Antibody recognition of a Weissella DUF2507 domain-containing protein

The site on this DUF2507 domain-containing protein from Weissella posed a problem of mixed chemistry. Glutamates, which are costly to strip of water, lay among hydrophobic side chains and exposed backbone, so an antibody Fv had to accommodate charge, shape and hydrogen bonding together.

Target sequence: MTESTVNQNFDIFSLVLLRDHLLPELLQDDQSEITYWAGKSIANEFQLTGANEIQNFFMSAGFGYLSNTSQKSFEQKWLLNGPVVDERLLKHPDASFAFEAGFLAQEIQQLTNCGAEAQWEAGKNSVTITVITEESIEMPD

Starting Fv: VH: QVQLVQSGAEVKKPGSSVKVSCKASGGDFDYRALHWVRQAPGQGLEWIGRIRFNNDDTNYNQKFKGRATITADKSTSTAYMELSSLRSEDTAVYYCARLGVPGPVSRSYWGQGTLVTVSS VL: QIQLTQSPSSLSASVGDRVTITCSASSSIEPVYWYQQKPGKAPKAWIYYTSNLASGVPSRFSGSGSGTDYTLTISSLQPEDFATYYCQQSEGGLLTFGGGTKVEIK

Modelled complex:
Amino acid sequence: MTESTVNQNFDIFSLVLLRDHLLPELLQDDQSEITYWAGKSIANEFQLTGANEIQNFFMSAGFGYLSNTSQKSFEQKWLLNGPVVDERLLKHPDASFAFEAGFLAQEIQQLTNCGAEAQWEAGKNSVTITVITEESIEMPD
Amino acid sequence: QVQLVQSGAEVKKPGSSVKVSCKASGGDFDYRALHWVRQAPGQGLEWIGRIRFNNDDTNYNQKFKGRATITADKSTSTAYMELSSLRSEDTAVYYCARLGVPGPVSRSYWGQGTLVTVSS
Amino acid sequence: QIQLTQSPSSLSASVGDRVTITCSASSSIEPVYWYQQKPGKAPKAWIYYTSNLASGVPSRFSGSGSGTDYTLTISSLQPEDFATYYCQQSEGGLLTFGGGTKVEIK
């Protein structure tokens, strides 16, 4: 991705302001649905070739540190954590991670040629994203 | 808004074939499976098979393998199910459906059904 | 080839009763989906991924189970719950429906 050479050193404050204050103000009750769809749509523009590239993208885009914590036939669990996630949850305990969930679901669809949807649940200082596929899949690295 | 619109009812003689169409609109069907399910009068649901639009990958219920053929035309977003060597037991309503995993913006969708009647 | 056996095939119960429908698989599966169908209509998604209610499904419905044994429960049966309920699994990309359970209100 040629645009990926842009330096992504930005203030977490700016991210929290846009993601967790401005967007909820503009989108209100529709935030989760709209941002989930937007995550899927934007991920369609990025052809990431495996789990490592997805993890690197999450870090570079300021989503957080992503790791796979379990793999079942139809279900994957991913852990999202790190300083960005810490700050978002500290400042906004109701922060939405629907955008990250939609992005991840779409990337898994592209990698596996299999329909996928995601749900997310915030913990104290992390988020679990659960991706469910229509059929059994194997993730490439 | 996803819609699945099927071709009209058909009356067929035993031994012939039927081809039912299902046009998908209003959504992204890439990577999603489109399923064919039938229901004989007073009976339960019976899965026939499915196709995935992005690569034409198919799976069939073993009961119908050799008689059912599922195809798709990605350019028109239309799937087809052809059933050959028809018998009176094949009289049923035939549905196409998107049965995949529901998500925050994704739901299951069923076509209106196509009645196929096989009689002498 | 995985077989799903629903029990009972039909039942009749009074408004307010607790109703439990079972779905048993010939081998271990995960997840199970449930559909509600009323006469003359296409089925509707009712419970997905074993325990999640589809949009618009009343909270009196619940789903549970693992391995080979799954249930759909209605905590307090209402007149609008008259319908046939089907379980479904998709292990190995091959779908199977249960035979259905017809629920009738006395």

All structures here were predicted, and every binding outcome was inferred from them without measurement. Binder residues are marked heavy or light, all others belong to the target, and numbering is sequential along each chain. Each candidate was made from, and compared with, the best design so far, called the template.

1. The model suggested that heavy Y31S lowered affinity for the target. This CDR-H1 tyrosine had rested against Q109, Q110 and N113, with its backbone hydrogen-bonded to that of G115. Serine kept only the Q109 contact, and the salt bridge from heavy R32 to E134 also disappeared. Serine was probably too small to seat the loop, and tyrosine stayed.

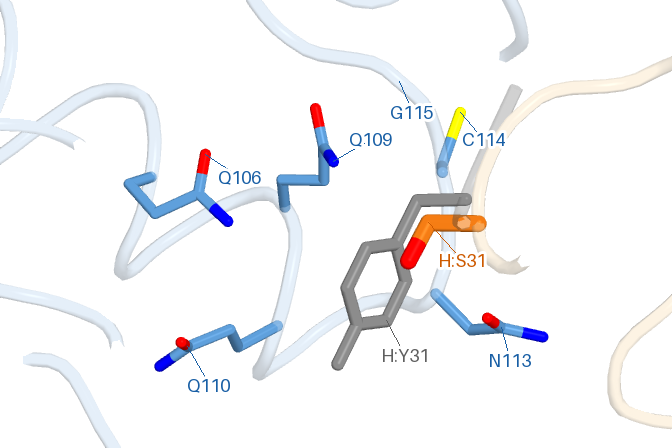
Heavy Y31S near Q109, Q110, N113 and G115, with the old side chain gray, the new one orange and target residues blue. These views use one predicted model apiece and draw its polar contacts as dashes; the text follows the consensus of the predictions, so the two can differ.

2. Carrying light P31N, the binder formed a stronger predicted interaction than the template. Proline in CDR-L1 had lain against F74, which asparagine only grazed. However, neighboring light E30 gained contact with S73 and a hydrogen bond to its backbone, while heavy V101 reached A116. Removing proline's constraint may have let the loop settle. This candidate became the template.

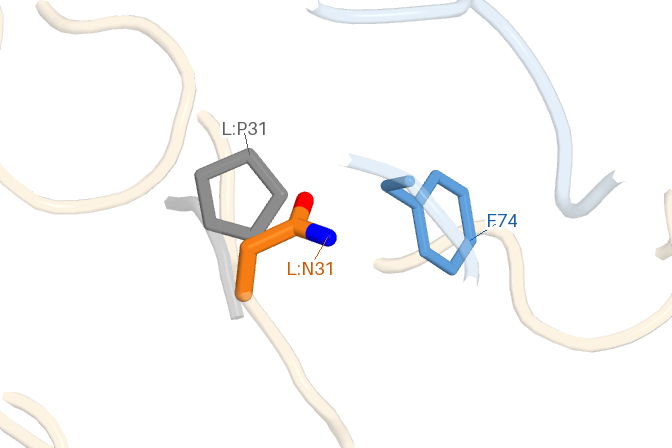
Light P31N beside target F74.

3. Heavy V105Y could be called neutral for predicted binding. Valine in CDR-H3 had touched E33, whereas tyrosine spread across S32, E33, Y36 and W37 and hydrogen-bonded to the E33 backbone. Losses elsewhere, including the contact of heavy P104 with Y36, may have offset this wider coverage of the helix. The template was unchanged.

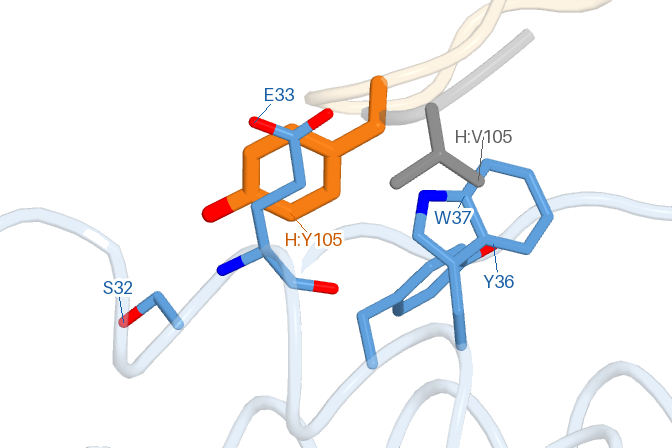
Heavy V105Y with target S32, E33, Y36 and W37.

4. The binder bearing heavy R32Y was predicted to hold the target about as well as the template. This CDR-H1 arginine had formed salt bridges with E117 and E134 but sat near the like charge of K40. Tyrosine lay against G115 and E117, hydrogen-bonding to E117 and the A116 backbone. An uncharged ring apparently compensated for the lost ion pairs, but it was not adopted.

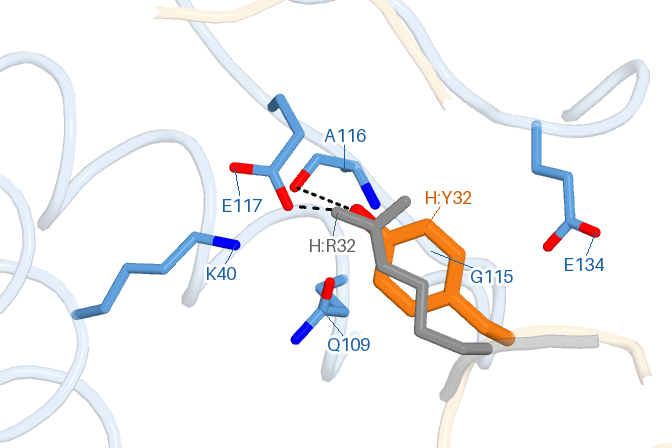
Heavy R32Y among target K40, G115, A116, E117 and E134.

5. Heavy G103K, in CDR-H3, weakened predicted binding. Glycine had only brushed E117, and lysine did no more at Q119. The hydrogen bond from light Y48 to Q119 was lost, but candidate 4 had tolerated that, so the contacts gave no clear explanation. The loop may have needed the conformational freedom of glycine, which was retained.

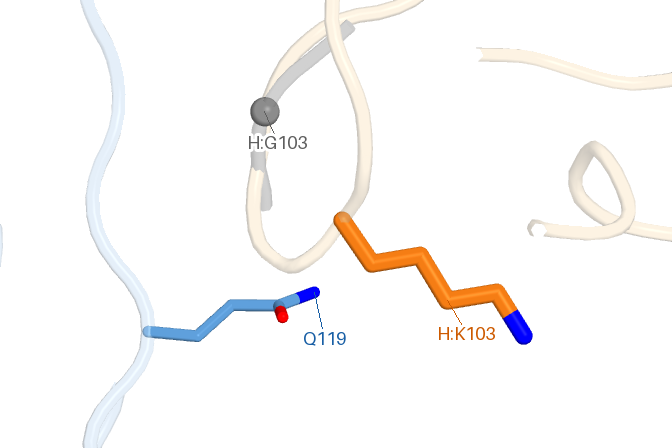
Heavy G103K near target Q119, with the old binder laid onto the new pose.

6. Versus the template, heavy S106N bound about equally well in the model. Serine had been at the edge of contact with E117, and asparagine found no steady partner. Although heavy V105 also lost touch with E33, this polar exchange in CDR-H3 seemed to matter little. Serine stayed.

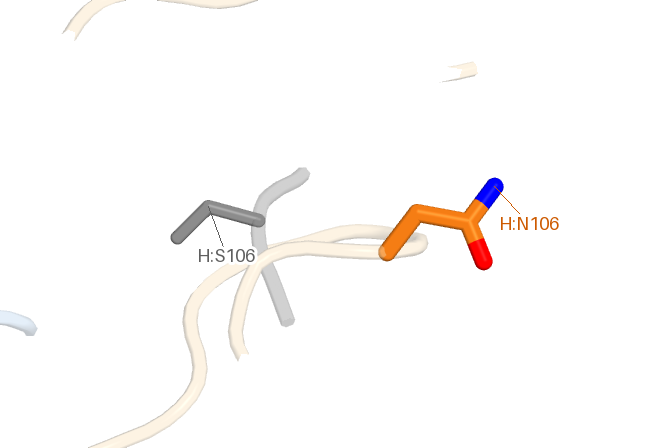
Heavy S106N, with the old binder laid onto the new pose and no target residue near enough to draw.

7. The model suggested that light E30H left affinity lower than before. Glutamate had hydrogen-bonded to the backbones of S73 and F74. Histidine still touched both residues but exchanged those bonds for one to the S73 side chain. Losing a negative charge near the loop bearing K72 may have been the cost, and the replacement was dropped.

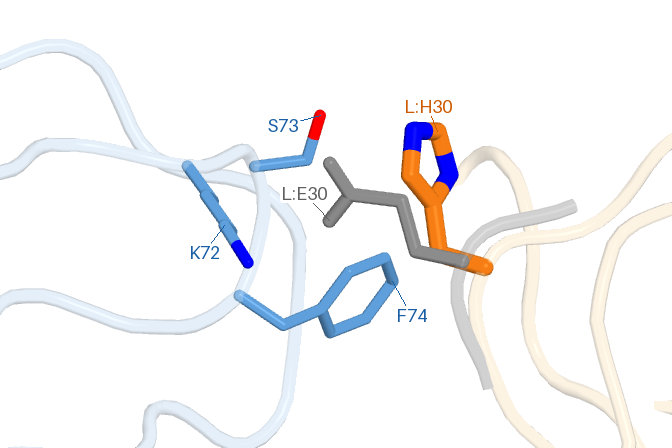
Light E30H beside target K72, S73 and F74.

8. With heavy N54D, the modelled interaction roughly matched that of the template. The CDR-H2 asparagine had hydrogen-bonded to N113, which aspartate scarcely reached. That bond therefore appeared to contribute little, and the template stood.

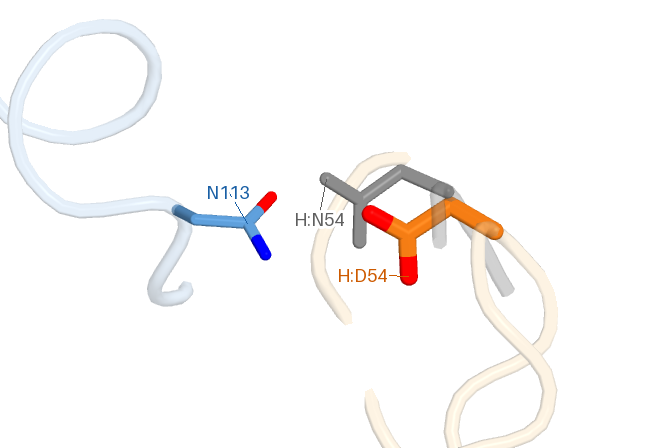
Heavy N54D beside target N113.

9. Heavy Y31H counted as neutral for predicted binding. Histidine preserved the contacts with Q109, Q110 and N113 and the backbone bond to G115, while light N52 gained a hydrogen bond to Q119. The bridge from heavy R32 to E134 vanished, as it had with serine, suggesting that serine's penalty came from its lost local fit. Tyrosine was kept.

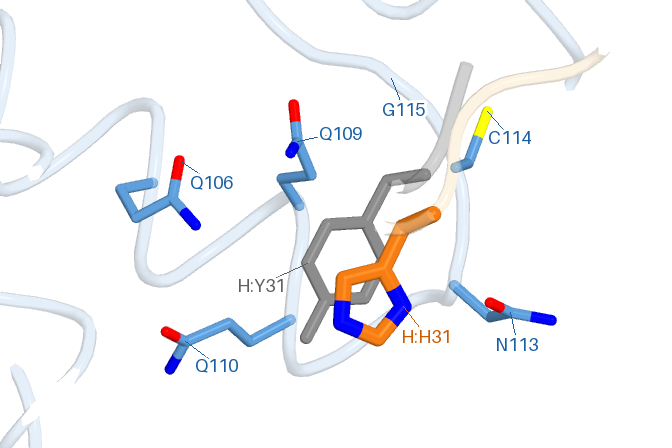
Heavy Y31H with target Q109, Q110, N113 and G115.

10. The binder bearing heavy N55Y was expected to stick about as well as the template. The ring turned a glancing approach from CDR-H2 to N113 into close contact, and heavy D28 gained a hydrogen bond to Q109, while heavy V101 left A116. Covering this polar loop residue seemed to offer little, and the replacement was set aside.

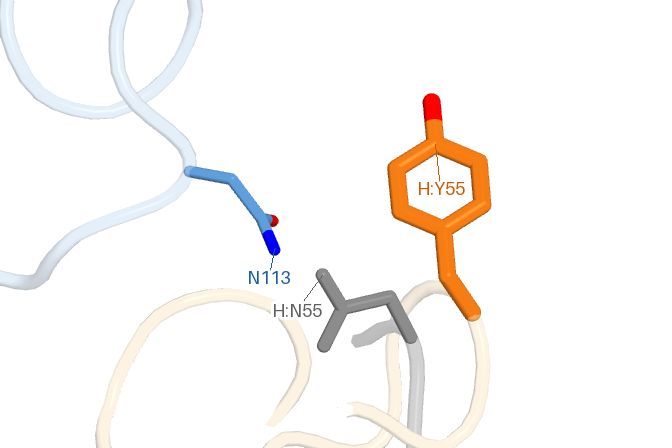
Heavy N55Y beside target N113.

11. Heavy R32W, heavy V105Y and light S90N together strengthened predicted binding. Tryptophan gave up arginine's salt bridges and its charge near K40, covered G115, A116, E117 and E134, and hydrogen-bonded to Q109. Heavy R98 took over the pairing with E117. Tyrosine extended across S32, E33 and Y36, and the CDR-L3 asparagine bonded to the backbone of E134, a residue serine had hardly reached. No single replacement could be credited, and all three entered the template.

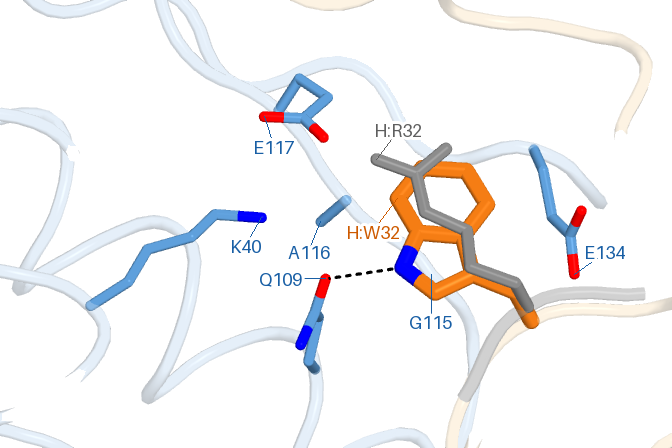
Heavy R32W among target K40, Q109, G115, A116, E117 and E134.

12. Against this template, light E30D was computed to bind about equally well. The shorter acid kept contact with F74 but lost K72, S73 and the backbone hydrogen bonds, while heavy H35 gained a bond to E134. Set beside the histidine result on an earlier template, this hinted that charge mattered more than those particular bonds. Glutamate stayed.

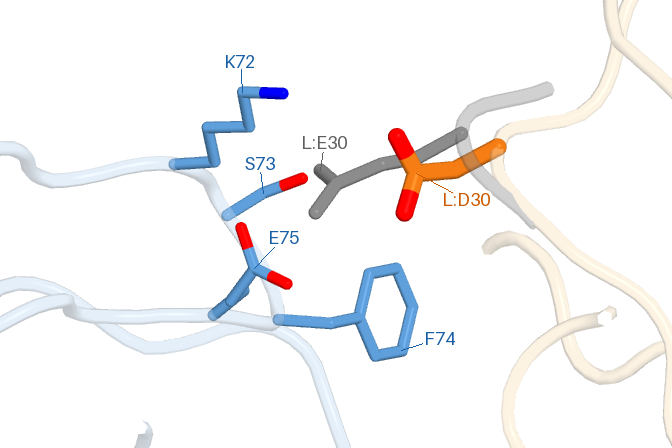
Light E30D with target K72, S73, F74 and E75.

13. The model suggested that the reversion heavy Y105V left affinity about where it was. Valine met E33, Y36 and W37, where tyrosine had met S32, E33 and Y36, and several other contacts shifted. Either side chain could apparently reach the helix in this setting. The template kept tyrosine.

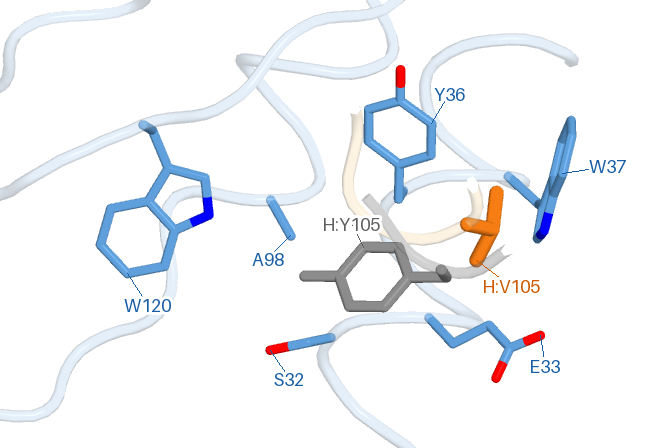
Heavy Y105V with target S32, E33, Y36 and W37.

14. The binder bearing heavy Y31L, heavy Y105L and light Y49R was predicted to hold the target far less well than the template. Heavy L31 lost Q110 but kept the G115 backbone bond, and heavy L105 traded S32 for W37. In CDR-L2, tyrosine had covered F74, E75 and I132, whereas arginine retained only I132. Heavy R98 also lost its bridge to E117. Removing aromatic surface in three places plausibly loosened the fit, though the effects could not be separated. None was kept.

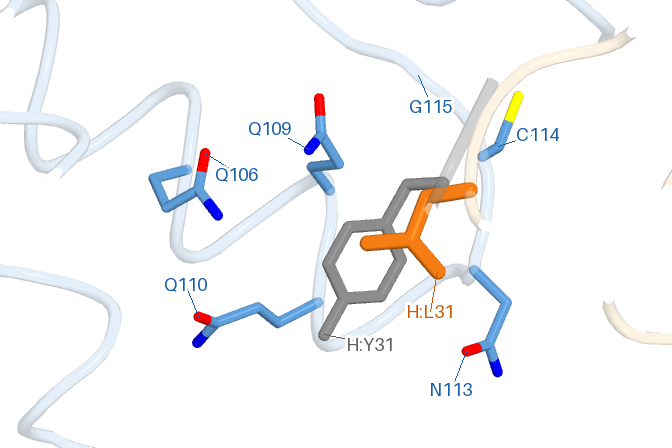
Heavy Y31L with target Q109, Q110, N113 and G115.

15. Heavy V101I could be called a winner for predicted binding. Valine had touched E117 and I132, and isoleucine, one carbon larger, also reached A116, T133 and E134. Further along CDR-H3, heavy P104 moved from Y36 to Q119, and heavy Y105 gained a backbone hydrogen bond to W37 and a hydrogen bond to W120. Fuller packing against the strands seemed to reseat the loop, outweighing the lost bridge from heavy R98 to E117. This candidate became the template.

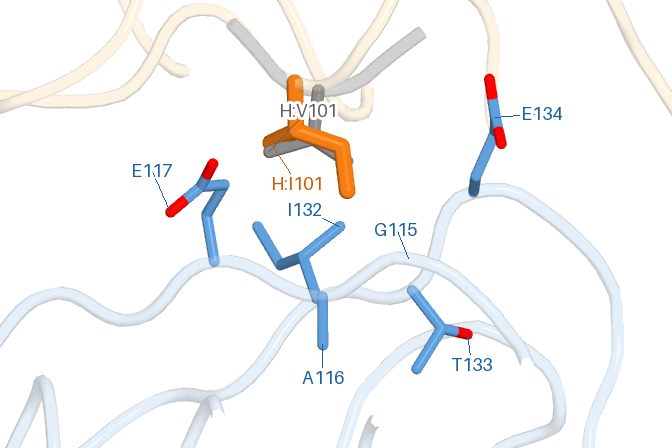
Heavy V101I among target A116, E117, I132, T133 and E134.

16. Bearing heavy Y105V on this new background, the binder was predicted to stick less well than the template. Tyrosine had lain against S32, E33, Y36 and A98 and bonded to W37 and W120, while valine held no lasting contact. Because the same reversion had been neutral in candidate 13, the value of tyrosine appeared to depend on heavy I101. Tyrosine was retained.

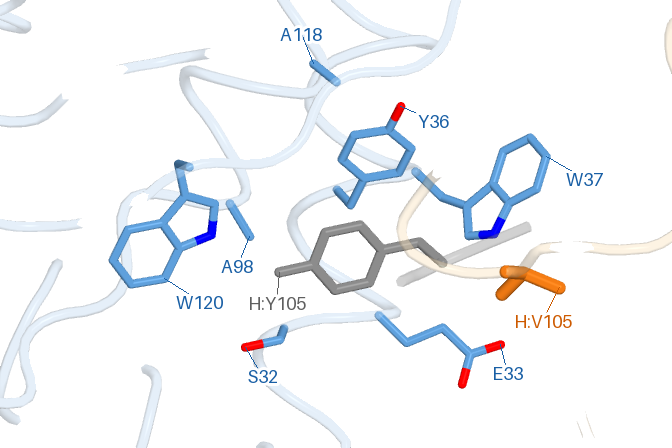
Heavy Y105V with target S32, E33, Y36, W37, A98 and W120.

The best design was candidate 15, which carried heavy R32W, V101I and V105Y with light P31N and S90N. It was predicted to bind far better than the starting Fv, and its interface was modelled with confidence.

Final Fv: VH: QVQLVQSGAEVKKPGSSVKVSCKASGGDFDYWALHWVRQAPGQGLEWIGRIRFNNDDTNYNQKFKGRATITADKSTSTAYMELSSLRSEDTAVYYCARLGIPGPYSRSYWGQGTLVTVSS VL: QIQLTQSPSSLSASVGDRVTITCSASSSIENVYWYQQKPGKAPKAWIYYTSNLASGVPSRFSGSGSGTDYTLTISSLQPEDFATYYCQQNEGGLLTFGGGTKVEIK

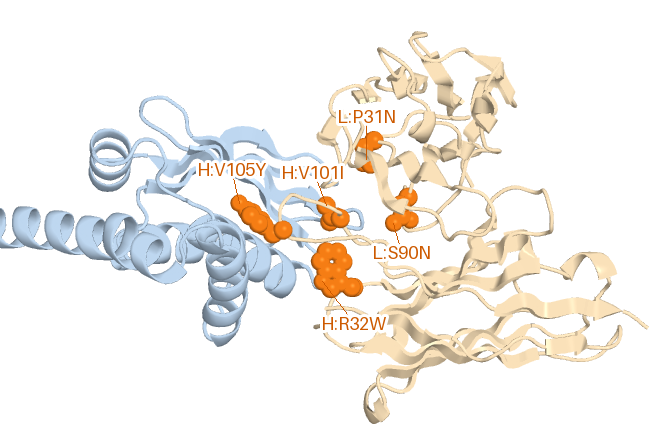
The final complex, with the target pale blue, the binder pale orange and side chains that differ from the start as orange spheres.

The predictions favored bulky, uncharged side chains over the target surface from A116 and E117 to I132 and E134. Isoleucine suited heavy 101, and tryptophan at heavy 32 belonged to a favorable combination that included asparagine at light 90. Once isoleucine was present, tyrosine was preferred to valine at heavy 105, facing the helix and W120. Toward the edges, the model favored a ring at heavy 31, an acid at light 30 and asparagine over proline at light 31. Heavy R50 and R52 paired with the acidic E134–E135 loop, although neither was varied. The predictions argued against serine at heavy 31, lysine at heavy 103, histidine at light 30, and removing the tyrosines at heavy 31, heavy 105 and light 49 together.